User: The target is a DUF488 domain-containing protein from Candidatus Marsarchaeota group 2: MGELRQNVFFNTYYYGRSILEFVQILVSHGVKTLVDTRSKPTSRRYEFDGQNLARSLAEHYIVYIGAPQLGCPVTLRLRAWRRGDYKELWDWYTKNVLAGPLWDFIKELASYPKPVAFMCVERDPALCHRHLIADALKRVGYKVIDI

The starting minibinder is: NNNLSGPKTLDLTVEDKGKTYEVELEIKSADLVEVTITDEDGNVLELEAESDDFDFQSDAEFAMYVAFKALKKLLGDDESLIDAIFDKALEKLN

A model of the two together, with the target as the first chain:
Amino acid sequence: MGELRQNVFFNTYYYGRSILEFVQILVSHGVKTLVDTRSKPTSRRYEFDGQNLARSLAEHYIVYIGAPQLGCPVTLRLRAWRRGDYKELWDWYTKNVLAGPLWDFIKELASYPKPVAFMCVERDPALCHRHLIADALKRVGYKVIDI
Amino acid sequence: NNNLSGPKTLDLTVEDKGKTYEVELEIKSADLVEVTITDEDGNVLELEAESDDFDFQSDAEFAMYVAFKALKKLLGDDESLIDAIFDKALEKLN
């Protein structure tokens, strides 16, 4: 049971979900640690500001970790959206996040309760850097489940 | 808590094709942005537009997204002015 959870990561998002729905999805999958991969942990929906989110998760015994080093700079995100072309952003992410910071962070996760879920905003993984995290983890033998 | 209360604006001075424009992006409610463009001659273009699909991480991102969608609709194929406005607004995020 515990060994299977150590080999699995979840990917998730909050767009279109109430805080209650979001937390319940995590609880129903047994998530024990949520990693916030936003470069700035803020939202116009106050329940998803990092501090507020952390408090809600703590009520359900879920650890919150902010990992802004796993995020995308706002200017690159907006440029990709404006152009309808994510190549520049994904190339940047590969060179600057997947090459080192992701793996340094994975080592840090060894001390946190499992299983771990990575979170970003967007419902569609293709519009979010989390698909690159998922692909990188799968290549080294982890199972990644979208929830 | 950073719900919208009171006016939030981005004020930009934009140059394009030798002309200067004053652009104001005002967040009027949770989902509504007003765009005002004033040219050198005092001609004014105004548009209100709504966000429909994204949960934004900041008021600035919200304003840029909604305003840019509205600008494409309002200005059509004047891509150079639209790009100049977008680029100037990006400077405010840094």
């Amino acid at each position: 049971m515990g060994e299977l959870r150590q080999n699995v990561f979840f990917n998730t998002y909050y767009y279109g979900r109430s805080i209650l729905e979001f937390v319940q999805i995590l609880v129903s999958h047994g998530v024990k640690t949520l990693v916030d991969t936003r470069s700035k942990p803020t939202s116009r929906r106050y329940e998803f500001d990092g501090q507020n989110l952390a408090r809600s998760l703590a009520e359900h015994y879920i650890v919150y970790i902010g990992a802004p080093q796993l995020g995308c700079p706002v200017t690159l995100r907006l440029r990709a959206w404006r152009r309808g072309d994510y190549k520049e952003l994904w190339d940047w992410y590969t060179k600057n996040v997947l090459a080192g910071p992701l793996w340094d962070f994975i080592k840090e996760l060894a001390s946190y309760p499992k299983p771990v879920a990575f979170m970003c905003v967007e419902r569609d993984p293709a519009l979010c850097h989390r698909h690159l995290i998922a692909d990188a983890l799968k290549r080294v033998g982890y199972k990644v489940i979208d929830i | 808590n950073n719900n919208l209360s009171g006016p939030k604006t981005l004020d930009l001075t934009v140059e394009d094709k030798g002309k200067t424009y004053e652009v104001e992006l005002e967040i009027k409610s949770a989902d509504l942005v007003e765009v005002t463009i004033t040219d050198e001659d005092g001609n004014v273009l105004e548009l209100e537009a709504e966000s429909d699909d994204f949960d934004f991480q900041s008021d600035a991102e919200f304003a840029m997204y909604v305003a840019f969608k509205a600008l494409k609709k309002l200005l059509g194929d004047d891509e150079s002015l639209i790009d100049a406005i977008f680029d100037k607004a990006l400077e405010k995020l840094n």

Where do they meet?

Expert: At an arginine-rich site. Binder loop residues D55 to Q57 lie along target T42 to R45, while two binder helices cover the target's helical stretch from V74 to R82. All structures and effects of sequence changes here are computed, not measured.

User: Each trial is compared with the template, the best design so far. Is the E79Q+L90A version a better binder?

Expert: No, it is predicted to be poorer. Both sites are in the binder's second helix, where E79 pairs with target R82 and L90 rests on target T75 and L78. Losing charge or nonpolar bulk could matter, but the variant has no reliable pose to examine.

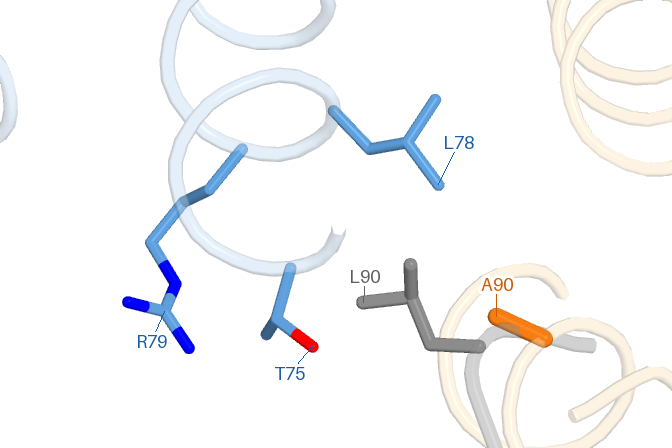
L90A near target T75, L78 and R79, with the old side chain gray, the new one orange and target residues blue. Each close-up shows one of several predicted models, with close polar atoms joined by dashes; the text goes by what most predictions agree on, which may be fewer bonds.

User: Should Q57N+Y65F be considered a gain-of-binding variant?

Expert: No, it loses predicted binding. Binder Q57 touches target R38 and V121 and makes a backbone hydrogen bond to T42; Y65, in the first helix, lies against target W81. The substitutions shorten one and remove the other's hydroxyl, and the docking becomes uncertain.

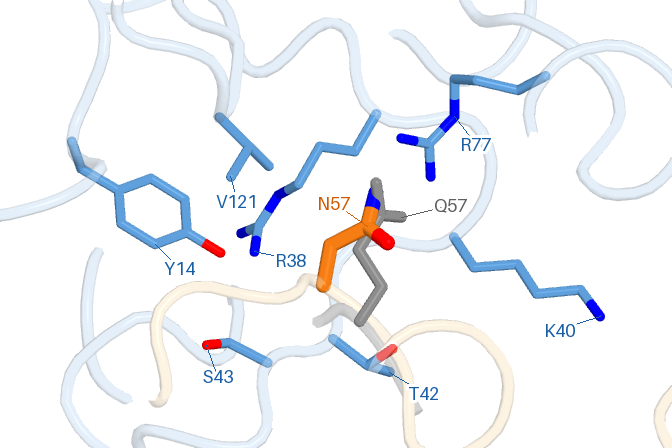
Q57N among target R38, T42 and V121.

User: Does Q57P+F68L push affinity up or down?

Expert: Down, in the prediction, with no dependable pose. Proline may distort the binder's loop beside target T42, while leucine replaces a first-helix ring that covers target W81 and R82.

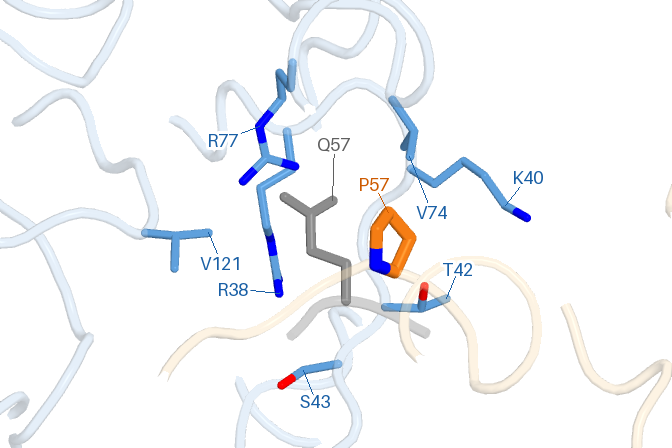
Q57P beside target R38, T42 and V121.

User: Does E61L+L93R make a better binder?

Expert: No, a poorer one is predicted, and its placement is unclear. Binder E61, in the first helix, touches target V74 and forms a salt bridge with R77, which leucine cannot do. L93 only grazes target V74 and L78, but arginine there adds positive charge near an already positive surface.

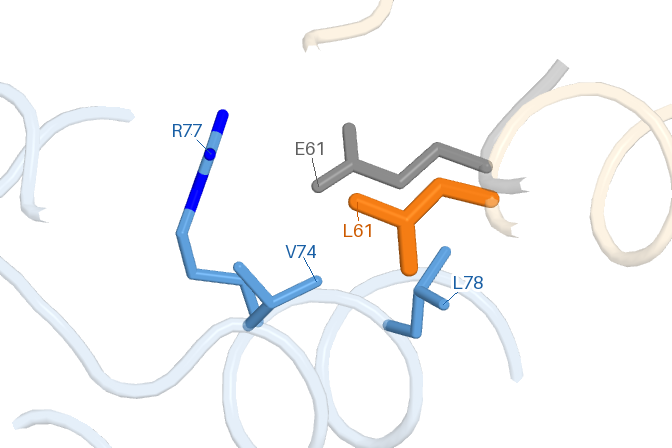
E61L near target V74, R77 and L78.

User: Does F68L+L90M gain binding?

Expert: No, modelled binding falls. Both binder positions stay nonpolar, so their fit against target W81 and R82, or T75 and L78, may be at fault. Without a trustworthy pose, the cause stays open.

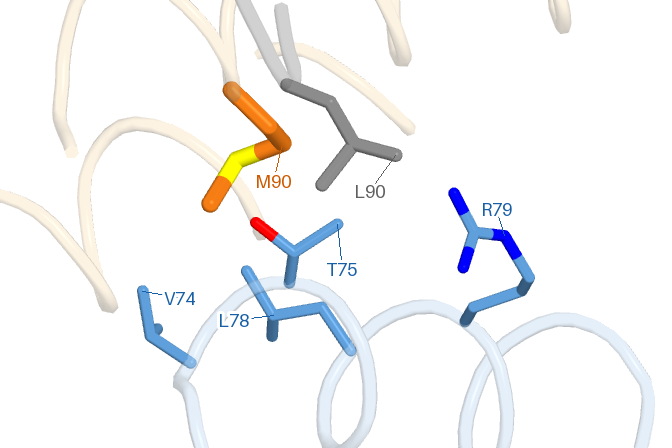
L90M near target T75 and L78.

User: Which way does F54N+D59R move affinity?

Expert: Neither way, the prediction suggests. Binder D59 gives up its salt bridge with target R44, which the new arginine hardly touches. Loop position 54, previously without a steady contact, now hydrogen-bonds to R44 and touches R45, and binder D53 gains a backbone hydrogen bond to R44. Gains and losses may cancel, and the template stays.

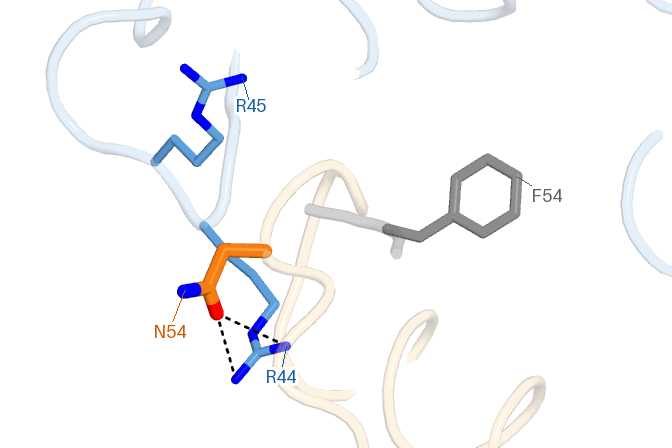
F54N near target R44 and R45, with the old binder laid onto the new pose.

User: Does Q57M+S58V improve on the template?

Expert: No, it is expected to bind less well, and no convincing pose emerges. Binder Q57 loses its amide, and S58, which just brushes target R44, becomes branched and nonpolar. Either might unsettle this loop.

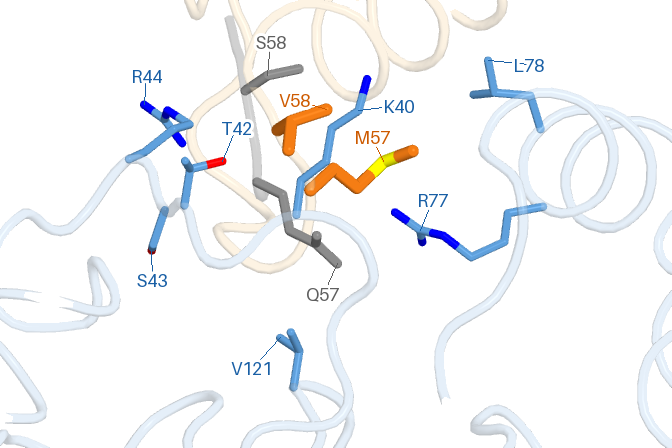
Q57M+S58V near target T42, R44 and V121.

User: Is D31E+F62Q a gain-of-binding variant?

Expert: Yes, the predicted gain is large, and this becomes the template. Binder loop residue D31 has no steady contact, whereas the longer glutamate forms a salt bridge with target R44. Q62, in the first helix, lies against R44 as the phenylalanine did. Binder D53 and F54 also engage R44, while M64 leaves target L78. More polar, acidic surroundings plausibly suit the arginine, though neither substitution is tested alone.

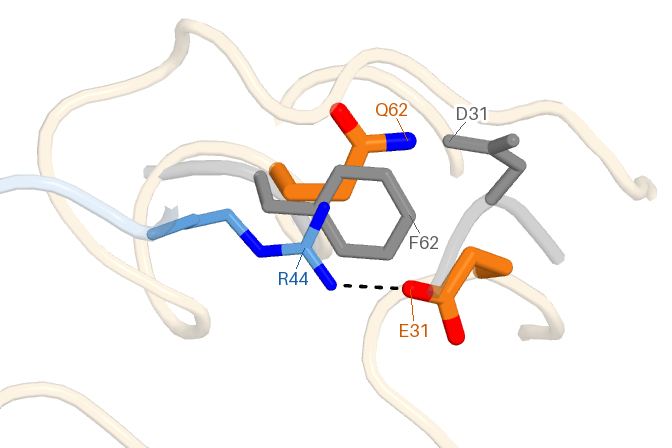
D31E+F62Q around target R44.

User: Does E61W+F68Y raise or lower affinity?

Expert: It lowers predicted affinity sharply, leaving no credible pose. Tryptophan trades the binder's salt bridge to target R77 for a bulky ring, and tyrosine adds a hydroxyl beside target W81 and R82.

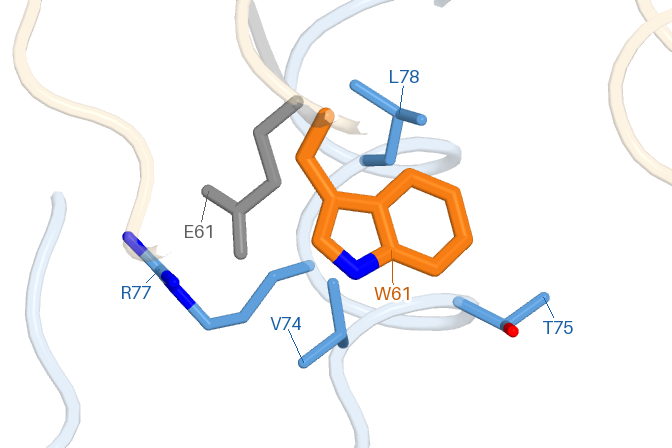
E61W near target V74, R77 and L78.

User: Is the F56L+E61N version the better binder?

Expert: No, it is modelled as far poorer, with uncertain docking. Binder F56 holds target R44 backbone to backbone, which leucine could also do. That makes the lost charge opposite target R77 the likelier cause.

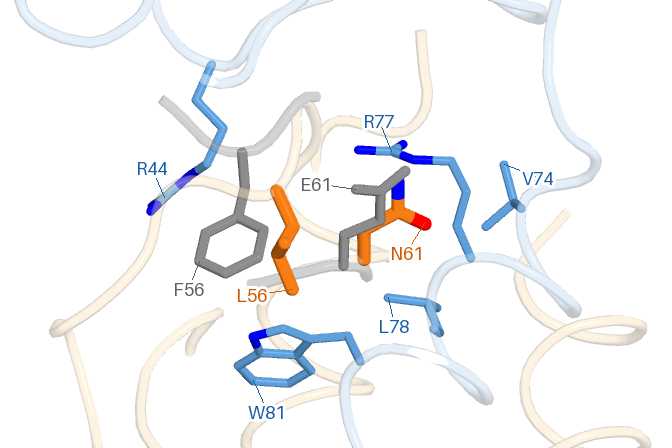
F56L+E61N with target R44, V74 and R77.

User: Does N2E+F68L count as a gain in binding?

Expert: No, it is a large predicted loss. Binder residue 2, near the chain's start, shifts from target T42 to K40, and L68 still touches W81 and R82. Binder E79 regains its salt bridge with R82, but D53 loses target Y15 and D55 its hydrogen bond to target G16. These shifts do not clearly explain so large a drop.

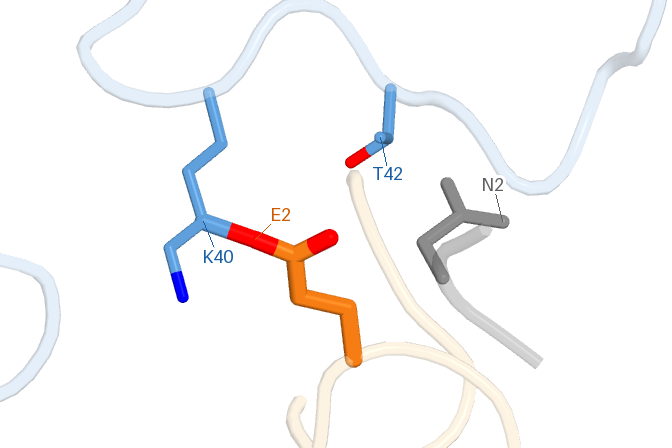
N2E near target K40 and T42, with the old binder laid onto the new pose.

User: Does F54H+E61S send affinity up or down?

Expert: Far down, by prediction, with no settled pose. Histidine replaces a binder ring now resting on target R44, and serine is too short and uncharged to replace the salt bridge to target R77.

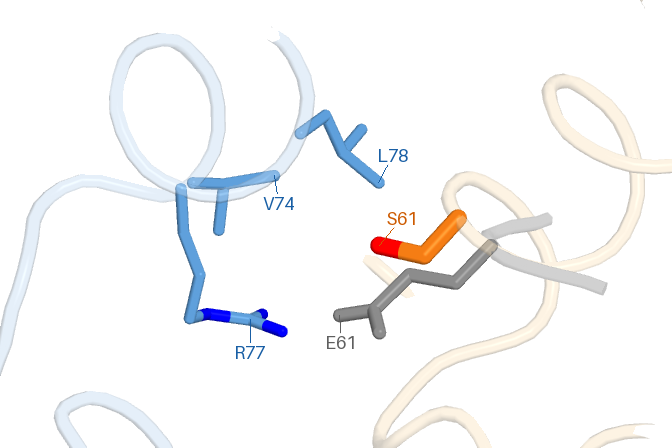
E61S near target V74, R77 and L78.

User: Is F56A+E79Q a better binder than the template?

Expert: Yes, it is predicted to be better and is carried forward. Binder A56 keeps the backbone hydrogen bond and nestles against target R44, so the ring seems unnecessary. E79 has no steady contact in the template, and Q79 only skims target R83. Binder Y65 gains target L78, while D53 lets go of Y15 and R44. The contacts do not clearly account for the improvement.

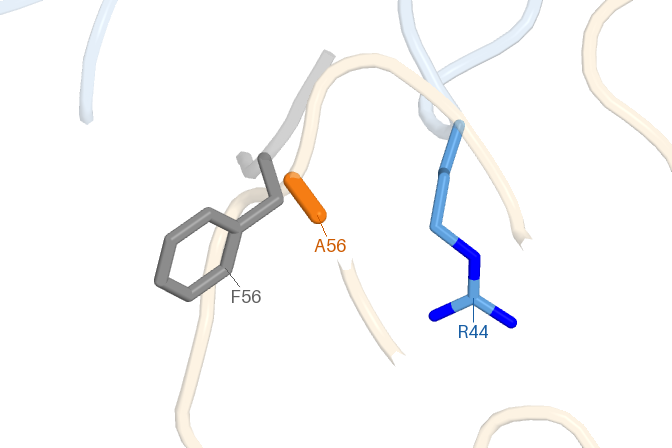
F56A beside target R44.

User: Should E61V+D83N be called gain-of-binding?

Expert: No, computed binding drops steeply and the pose becomes unreliable. Two binder charges vanish: E61, which pairs with target R77 and now touches L78, and second-helix D83, which pairs with target R82 and R83.

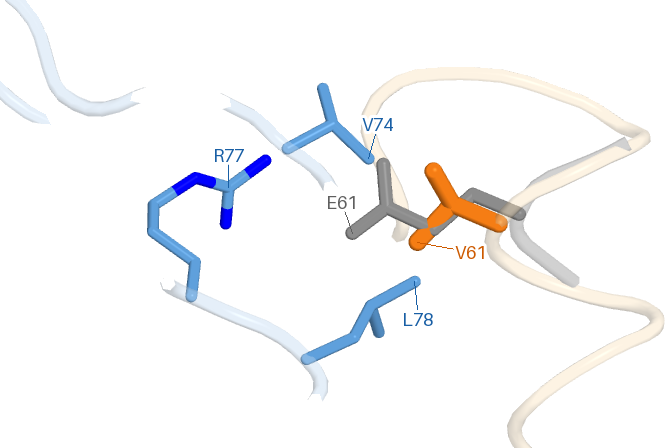
E61V near target V74, R77 and L78.

User: Where does F68D+D83N take affinity?

Expert: Up, in the prediction, making it the new template. Binder D68 keeps contact with target W81 and R82 and adds a salt bridge to R82. N83 hydrogen-bonds to R82 and touches R83. Binder Q79 and I82 also engage R82, and M64 returns to L78, although D87 loses its bridge to R82. The aspartate may take over from the lost charge. D83N is tolerated here, which points toward E61V in the previous trial.

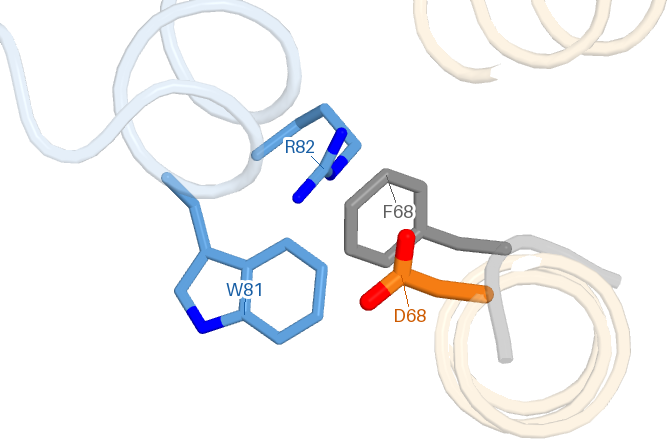
F68D against target W81 and R82.

User: Does F54P+N94Q give a better binder?

Expert: Yes, predicted binding improves, and both substitutions are kept. Binder position 54 goes from grazing target W81 to grazing R44 and R45, and the terminal residue loses its hydrogen bond to target T75. Binder D52 gains a salt bridge with R44 and D53 recovers Y15, while D55 packs less on R45 and D68 less on R82. Proline may help by shaping the acidic loop, though its effect is not isolated.

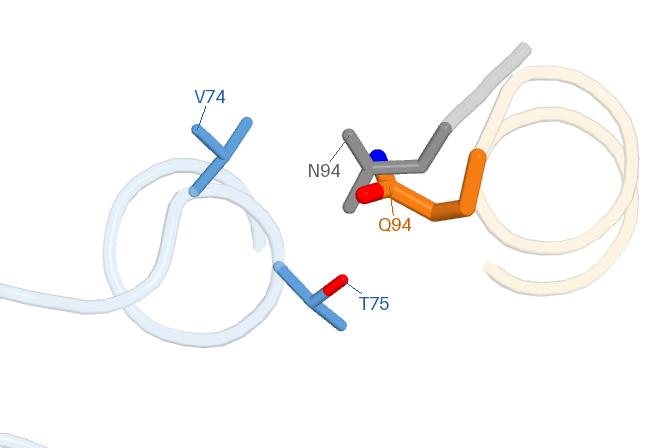
N94Q near target V74 and T75.

User: Which design is best overall?

Expert: The one carrying D31E+F54P+F56A+F62Q+F68D+E79Q+D83N+N94Q, with a confidently modelled interface and far better predicted binding than the start: NNNLSGPKTLDLTVEDKGKTYEVELEIKSAELVEVTITDEDGNVLELEAESDDPDAQSDAEQAMYVADKALKKLLGDDQSLINAIFDKALEKLQ

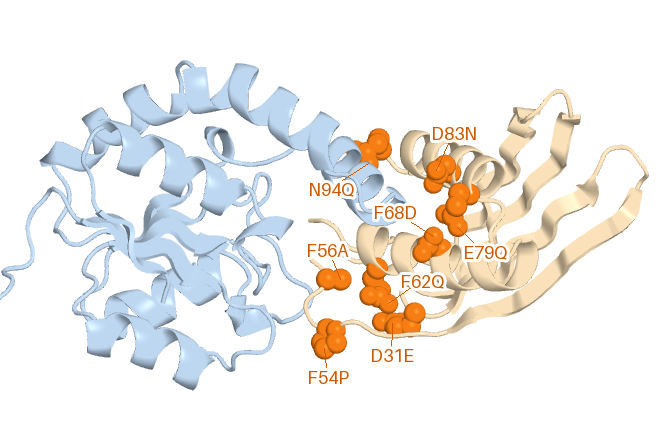
The final complex, with the target pale blue, the binder pale orange and side chains that differ from the start as orange spheres.

User: What does this target want from a binder?

Expert: The predictions favor acidic and polar partners for its arginines. Binder E31, D52 and D59 pair with target R44, with Q62 alongside. D55 pairs with R45, E61 with R77, D68 with R82 and D87 with R83, while the amides Q79 and N83 hydrogen-bond to R82. In the binder's loop, D53 meets target Y15, and A56 and Q57 supply backbone hydrogen bonds along T42 to R44, with a small side chain sufficient at 56. Hydrophobic M64, Y65, F86 and L90 cover the patch around target L78 and W81.

The predictions argue against replacing binder E61 or Q57, or putting leucine at 68, since every such variant fares worse. Substitutions always come in pairs here, however, so these patterns do not establish any single residue's effect.